# Nanobody recognition of a Synergistales archease domain-containing protein

The target was an archease domain-containing protein from Synergistales.

Target sequence: MPWKELPHTADAGLEIEADSAEGLVLESAKALYSFMFGEFSDLKPDQEDTIKIESLDLLELFVSWLNELLYIYDVRERIFYPRDVSIDLQGMRLSVNGNLCIPPKPVRAIKAVTYGSAEITTKPTWRFRVYLDL

Starting nanobody, numbered sequentially along the chain: QVQLVETGGGLVQPGGSLRLSCAASGFNIAYSQMGWARQVPGKGLEWVSYITYKGSAYYQDSVKGRFTISRDNAKSTVYLQMNSLKPEDTAVYYCATRYHESDDSVLKLSWGQGTQVTVSS

Here is the predicted structure of the unmutated complex.
């Protein structure tokens, strides 16, 4: 598992590691969904979709990516399962193709992916640490 | 069609307080991330604070404990309460929104015109 749940107080934390920015986008979504749904299999795709996000900085871009996944779950009653990632690190733009899928039964509820105490580093590998408001 | 209008800037002495307001129209702020960025003279634009549609907030380290972001969805307004102001907080402050323009997953980032905050020692 290229991610782990951080040992922390009342809120939960995730730390995700990957070899590239694109990999970190994919692995962070997988980490979020593993936290929300536990182990699950055989997602039922509904339709294709694309997520596009722009920001001023890298950390906010990644936190907004995860909060958009929560938005799609909370508001559209679907999960977005990513397939292809394009990230422009100079312009701080993210474009992700994927499928909307019928969500599995959740094991944990998440109110938000928080921005506080979050950090992202790129050396020696891409690492994203983030906390969840439950 | 999306409009963000900042008010509440001005001149204040170090240690003083200001409350910025951002009136939003043309979209439903209840489902939008709202935020404040600032442009310090001669420097680029940086995030100061932002708040998710569910009320979770972020603050850059230099303003933590001094600034508070809040939202009033009924009035379509976002606030930034700035306490214990320092000369280094002098900047043009911009309200920003990340919103869904349609039912797809494309998030638009829009900006207000800005309001000047000057902290004079």
């Amino acid at each position: 598992m290229p991610w782990k749940e951080l040992p922390h107080t009342a809120d939960a934390g995730l730390e995700i590691e990957a070899d590239s920015a694109e990999g970190l986008v994919l692995e962070s979504a997988k980490a979020l969904y593993s936290f929300m749904f536990g182990e699950f299999s055989d997602l039922k795709p509904d339709q294709e979709d694309t997520i596009k996000i722009e920001s001023l900085d890298l950390l906010e871009l990644f936190v907004s990516w995860l909060n958009e996944l929560l938005y799609i779950y909370d508001v559209r009653e679907r999960i977005f399962y990513p397939r292809d990632v394009s990230i422009d690190l100079q312009g701080m733009r993210l474009s992700v193709n994927g499928n909307l899928c019928i969500p599995p039964k959740p094991v944990r509820a998440i109110k938000a992916v928080t921005y506080g105490s979050a950090e992202i580093t790129t050396k020696p590998t891409w690492r994203f640490r983030v906390y969840l408001d439950l | 069609q999306v409009q963000l209008v900042e008010t509440g800037g001005g001149l204040v002495q170090p240690g003083g307080s200001l409350r910025l307001s951002c009136a939003a129209s043309g979209f439903n702020i209840a489902y939008s991330q709202m935020g404040w960025a600032r442009q310090v003279p001669g420097k680029g634009l940086e995030w100061v604070s932002y708040i998710t549609y569910k009320g979770s907030a972020y603050y850059q380290d230099s303003v933590k404990g001094r600034f508070t972001i809040s939202r009033d969805n009924a009035k379509s307004t976002v606030y930034l309460q700035m306490n214990s102001l320092k000369p280094e907080d002098t900047a043009v402050y911009y309200c920003a929104t990340r919103y869904h323009e349609s039912d797809d997953s494309v998030l638009k980032l829009s900006w207000g015109q800005g309001t000047q905050v000057t902290v004079s020692s």

All structures and effects on binding described here came from computation, not experiment.

## 1. Y58F, S105N and L107W

The nanobody mutant Y58F/S105N/L107W was predicted to bind less well than the starting design, which remained the parent sequence. F58 and N105 kept their predecessors' contacts. W107 left target I53, hydrogen-bonded to target E68 and packed against target Y71, while binder H100 lost those same two interactions. The indole may have competed with the histidine.

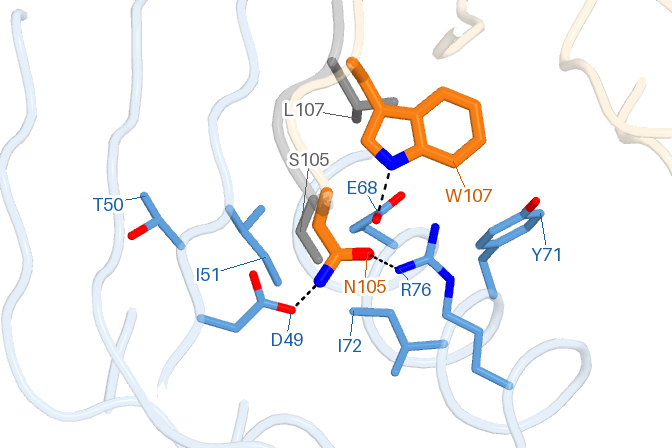
S105N and L107W near target D49, E68, Y71 and R76, with old side chains gray, new ones orange and target residues blue. The close-ups each come from a single predicted structure, whose polar contacts are dashed; the text counts only contacts that most of the models share.

## 2. S56L, D104Y and L109V

Predicted affinity was lower with S56L, D104Y and L109V. L56 reached target K111, Y104 stayed at the fringe, and V109 still lay against target E54. Binder Y58 exchanged target Y115 for other partners, and binder Q33 and Y50 lost interactions with target E60, possibly outweighing the gains.

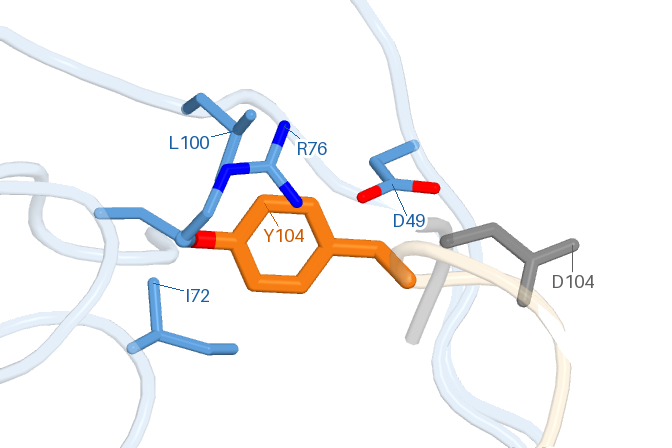
D104Y with target D49, I72 and R76.

## 3. S56T, R98P and L109N

Together, S56T, R98P and L109N were predicted to diminish binding greatly. The complex could not be modelled reliably. In the parent sequence, R98 formed a salt bridge with target E60 and a hydrogen bond to the backbone of target E54. Proline can supply neither, although the other changes may also have contributed.

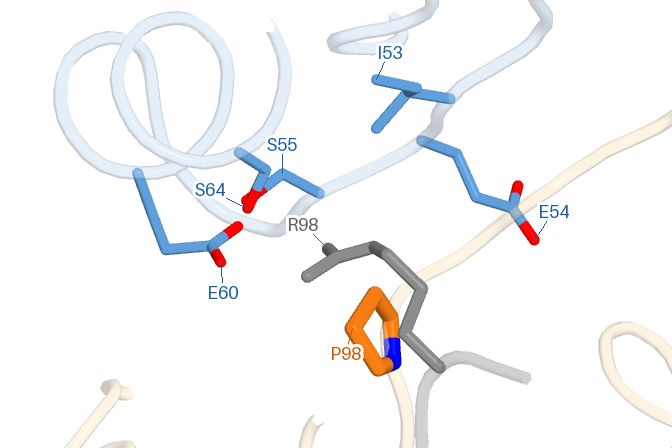
R98P laid onto the parent's pose, near target E54, E60 and S64.

## 4. L107F and L109V

The pair L107F and L109V gave much lower predicted affinity, and no dependable binding geometry emerged. The original L107 had rested against target I53 and E68 while its backbone paired with target K52. A rigid aromatic ring may have fitted poorly there, but its effect was not isolated.

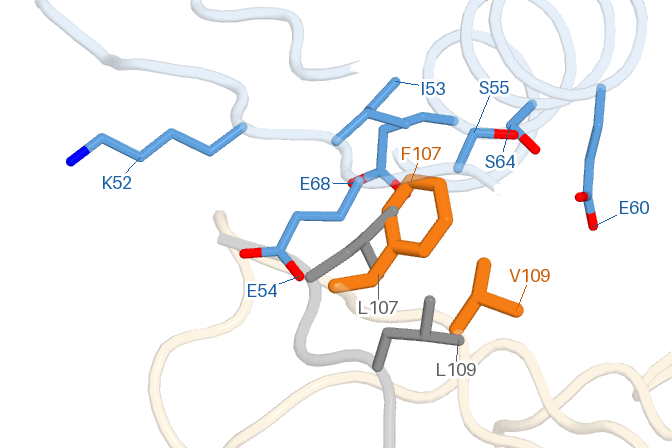
L107F and L109V with target K52, I53, E54 and E68.

## 5. Y50K and L107W

Combining Y50K with L107W was predicted to diminish binding. K50 gained a salt bridge to target E60, but traded aromatic packing on target Y115 for a hydrogen bond. W107 again abandoned target I53 and took over interactions from binder H100, suggesting that its new contacts came at a price.

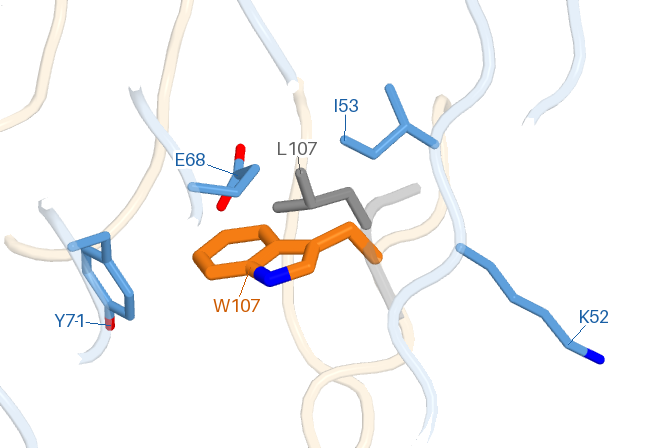
L107W beside target I53, E68 and Y71.

## 6. R98M, S105N and L107V

The mutant carrying R98M, S105N and L107V had lower predicted affinity. N105 and V107 preserved the earlier contacts, and N105 added target I72. M98 still touched target E60 but lacked arginine's salt bridge and hydrogen bond, the likeliest source of the decline.

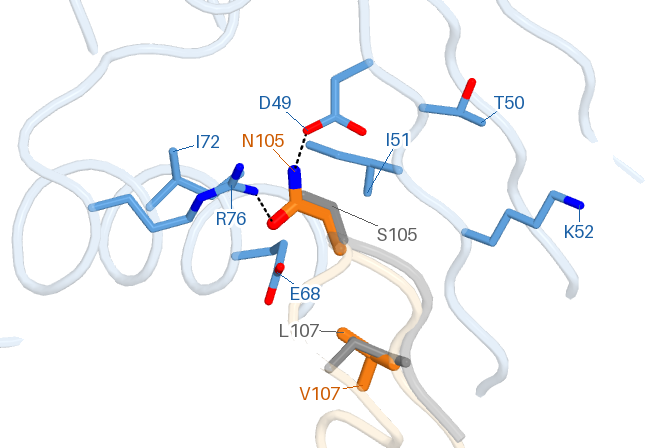
S105N and L107V with target D49, K52, E68 and I72.

## 7. Y58K and L109G

With Y58K and L109G, predicted affinity was far lower, and the nanobody could not be placed with confidence. Y58 had packed against target Y115, and L109 against target E54. Removing an aromatic ring and an aliphatic side chain may have weakened both patches at once.

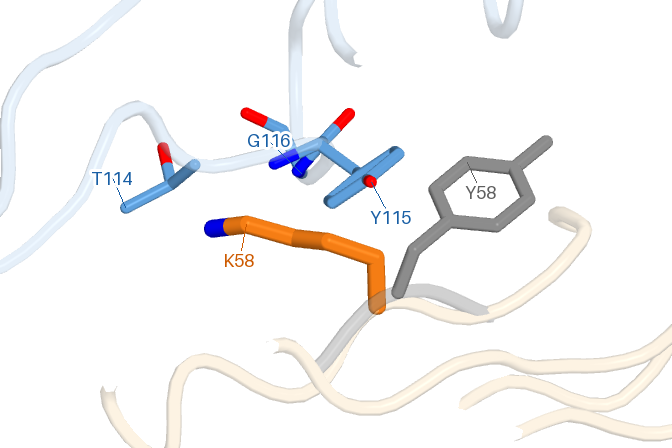
Y58K superimposed on the parent's pose, near target T114, Y115 and G116.

## 8. S105H and V106I

S105H and V106I were predicted to boost binding, and this mutant became the parent sequence. H105 kept the backbone pairing with target K52 and the hydrogen bond to target R76. It gave up serine's bond to target D49 but reached target E68, Y71 and I72. I106 lay against target K52, as valine had, while binder K108 and L109 gained contacts with target E54. Histidine's larger polar surface plausibly helped, although the two changes were not separated.

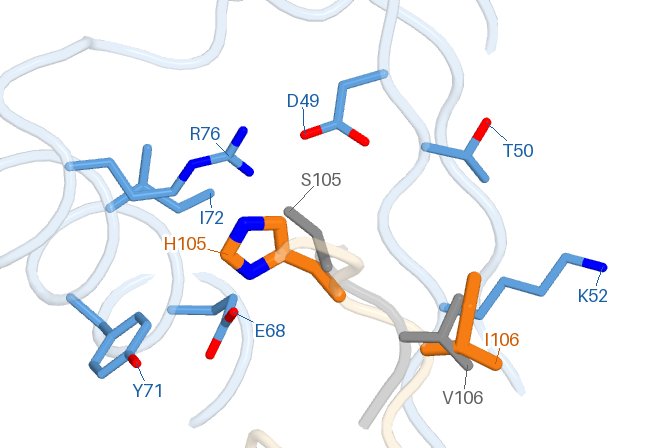
S105H and V106I among target K52, E68, Y71, I72 and R76.

## 9. Y53A and K54R

Predicted affinity was essentially unchanged by Y53A and K54R, which were not retained. Both positions lost their bonds to target D74, and R54 packed against target K111 and A112 despite the lysine's like charge. The D74 interactions may have been dispensable, or offset by new packing.

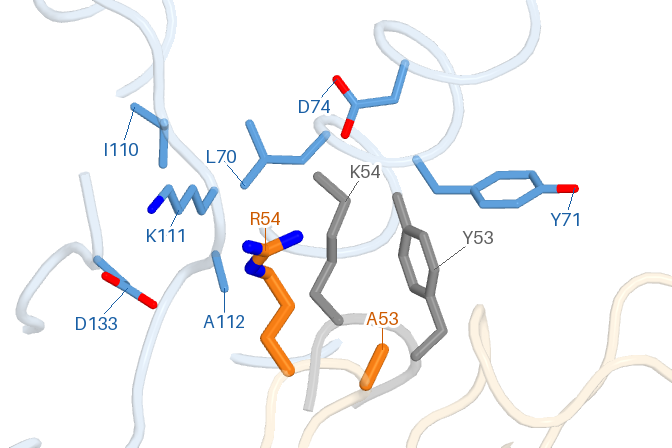
Y53A and K54R with target Y71, D74, K111 and A112.

## 10. Y58W, R98K and L107V

Y58W, R98K and L107V left predicted binding about level, so the parent sequence stood. K98 preserved arginine's salt bridge to target E60 and hydrogen bonds to target E54 and S64. W58 still met target Y115, and V107 still met target I53 and E68. Each replacement apparently conserved enough of the original chemistry.

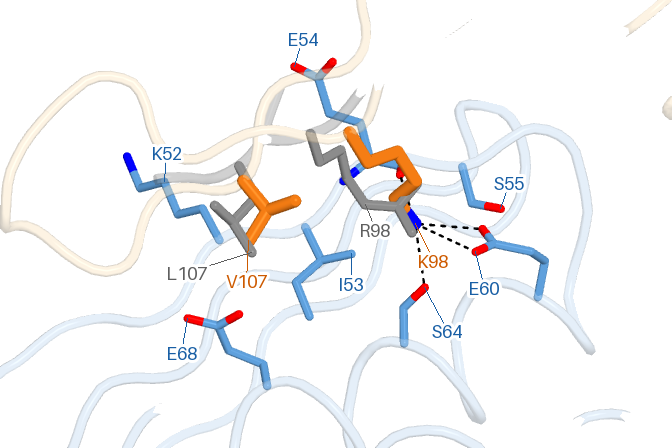
R98K and L107V near target I53, E54, E60 and S64.

## 11. T52N, Y58W and L107V

The combination of T52N, Y58W and L107V was predicted to diminish binding. N52 exchanged packing on target Y115 for a hydrogen bond to the backbone of target K111, a bond that binder K54 lost. W58 stayed against target Y115, while V107 lacked leucine's backbone bond to target E54. These exchanges pointed to no single cause.

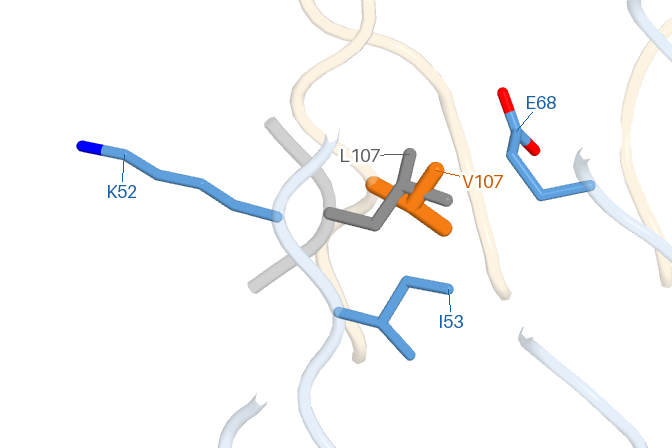
L107V beside target K52, I53 and E68.

## 12. R98M and D103E

Much lower predicted affinity followed R98M and D103E. E103 retained a hydrogen bond from its backbone to target R76. M98 offered only packing where arginine had made polar interactions with target E54, E60 and S64. Given that lysine had been tolerated, this suggested a need for positive charge beside these acidic residues.

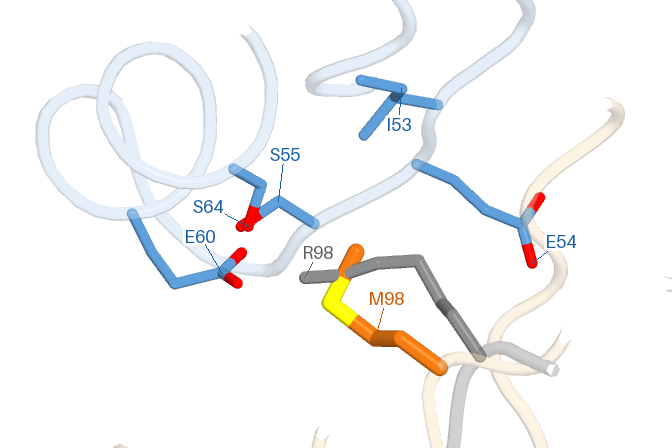
R98M with target E54, E60 and S64.

## 13. T52N, D104T and L107V

Predicted affinity was higher with T52N, D104T and L107V, and all three entered the parent sequence. N52 and V107 made the same contacts as in mutant 11, T104 only grazed target R76, and binder S56 gained a hydrogen bond to target D133. The contrast with mutant 11 implicated D104T, keeping Y58, or both, but the contacts did not clearly explain it.

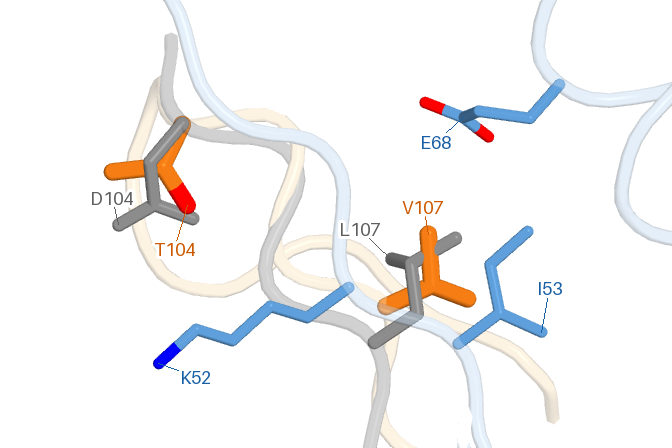
L107V and D104T, shown with target K52, I53 and E68.

## 14. Y31G, Y50R and H105G

Introducing Y31G, Y50R and H105G was predicted to diminish binding. R50 gained a salt bridge to target E60, but G31 lost contact with target V75. G105 kept only its backbone pairing, forfeiting target D49, I51, I72 and R76. The added charge probably could not make up for two missing side chains.

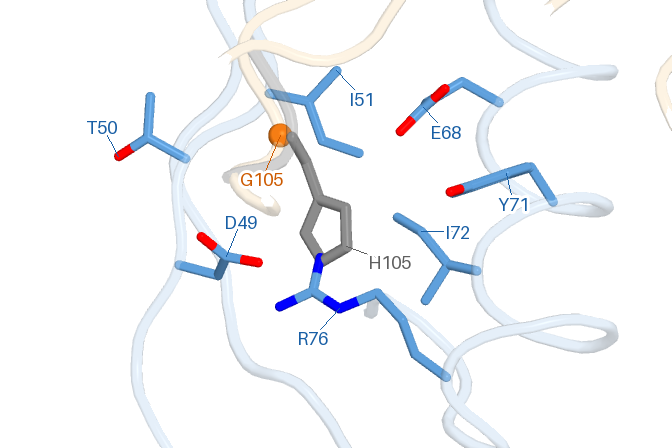
H105G near target D49, I51, I72 and R76.

## 15. Y31L and Y58F

The Y31L/Y58F mutant had higher predicted affinity and became the parent sequence. F58 packed against target Y115 and G116 as tyrosine had, suggesting that the hydroxyl was unnecessary. L31 merely brushed target Y71 and V75. No new interaction accounted for the improvement.

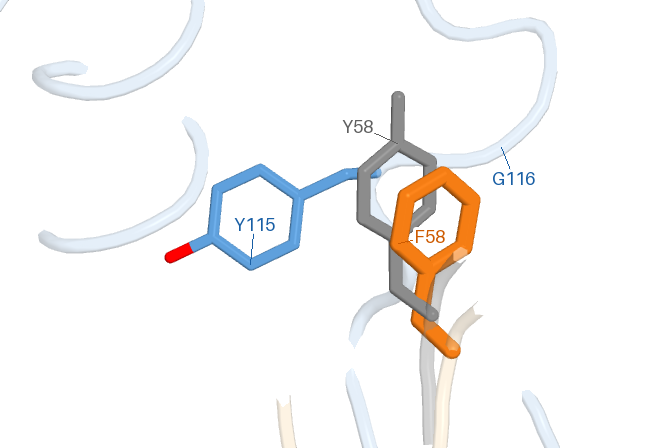
Y58F beside target Y115 and G116.

## 16. Q33E, F58Y and H105T

Q33E, F58Y and H105T lowered predicted affinity. E33 found no lasting partner, and Y58 made only glancing contact with target Y115. T105 kept most of histidine's contacts and bonded to the backbone of target T50, but lost target R76. These losses, or extra negative charge facing a largely acidic site, may have been responsible.

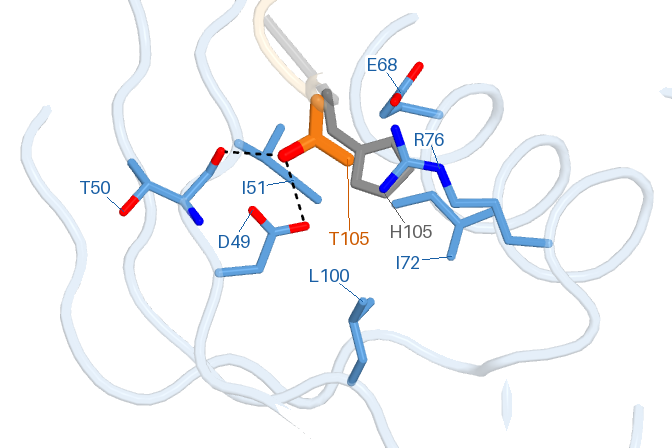
H105T among target D49, T50, I51, I72 and R76.

## 17. S56F and D103V

S56F with D103V was predicted to diminish binding sharply. F56 packed against target A112, T114 and D133, while V103 remained peripheral. Hydrogen bonds were lost from binder W47 to target E60 and from binder N52 to target K111, so the bulky ring may have disturbed the surrounding fit.

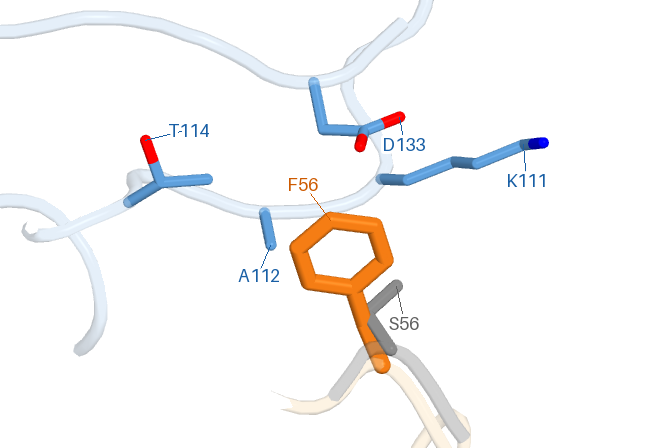
S56F with target K111, A112, T114 and D133.

## The resulting design and the target's preferences

Mutant 15 was the best design, with far higher predicted affinity than the start and a confidently modelled interface. It carried Y31L, T52N, Y58F, D104T, S105H, V106I and L107V.

Final sequence: QVQLVETGGGLVQPGGSLRLSCAASGFNIALSQMGWARQVPGKGLEWVSYINYKGSAFYQDSVKGRFTISRDNAKSTVYLQMNSLKPEDTAVYYCATRYHESDTHIVKLSWGQGTQVTVSS

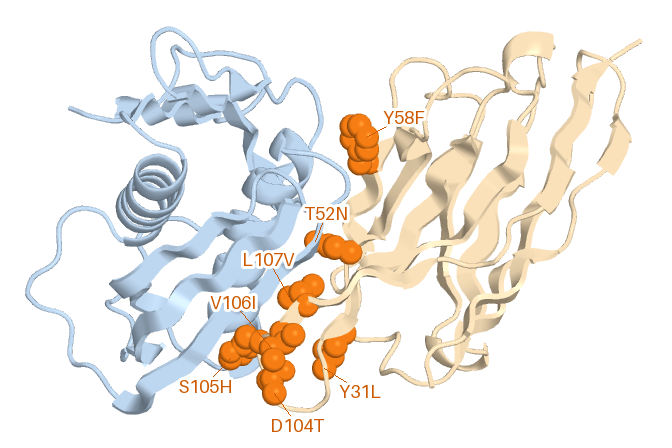
The final complex, with the target pale blue, the nanobody pale orange and side chains that differ from the start as orange spheres.

The predictions favored a CDR3 loop whose backbone paired with target K52 through positions 105 and 107. Histidine suited 105, combining hydrogen bonds to target D49 and R76 with packing on target I51 and I72. Valine or leucine suited 107, and arginine or lysine at 98 complemented target E60. Binder H100 engaged target E68 and Y71.

Outside that loop, the favored design placed aromatic rings at 50 and 58 against target Y115, and asparagine at 52 beside the backbone of target K111. Hydrophobic binder residues L45, W47, L109 and W111 gathered around target L56. Binder Y53 and K54 bonded to target D74 but appeared replaceable.

The predictions disfavored mutants with an uncharged residue at 98, an aromatic at 107, a basic residue at 50, a side chain larger than serine at 56, or one replacing leucine at 109. Because the changes always came in groups, these preferences remained inferences. Extra contacts often brought no predicted benefit when established ones were lost.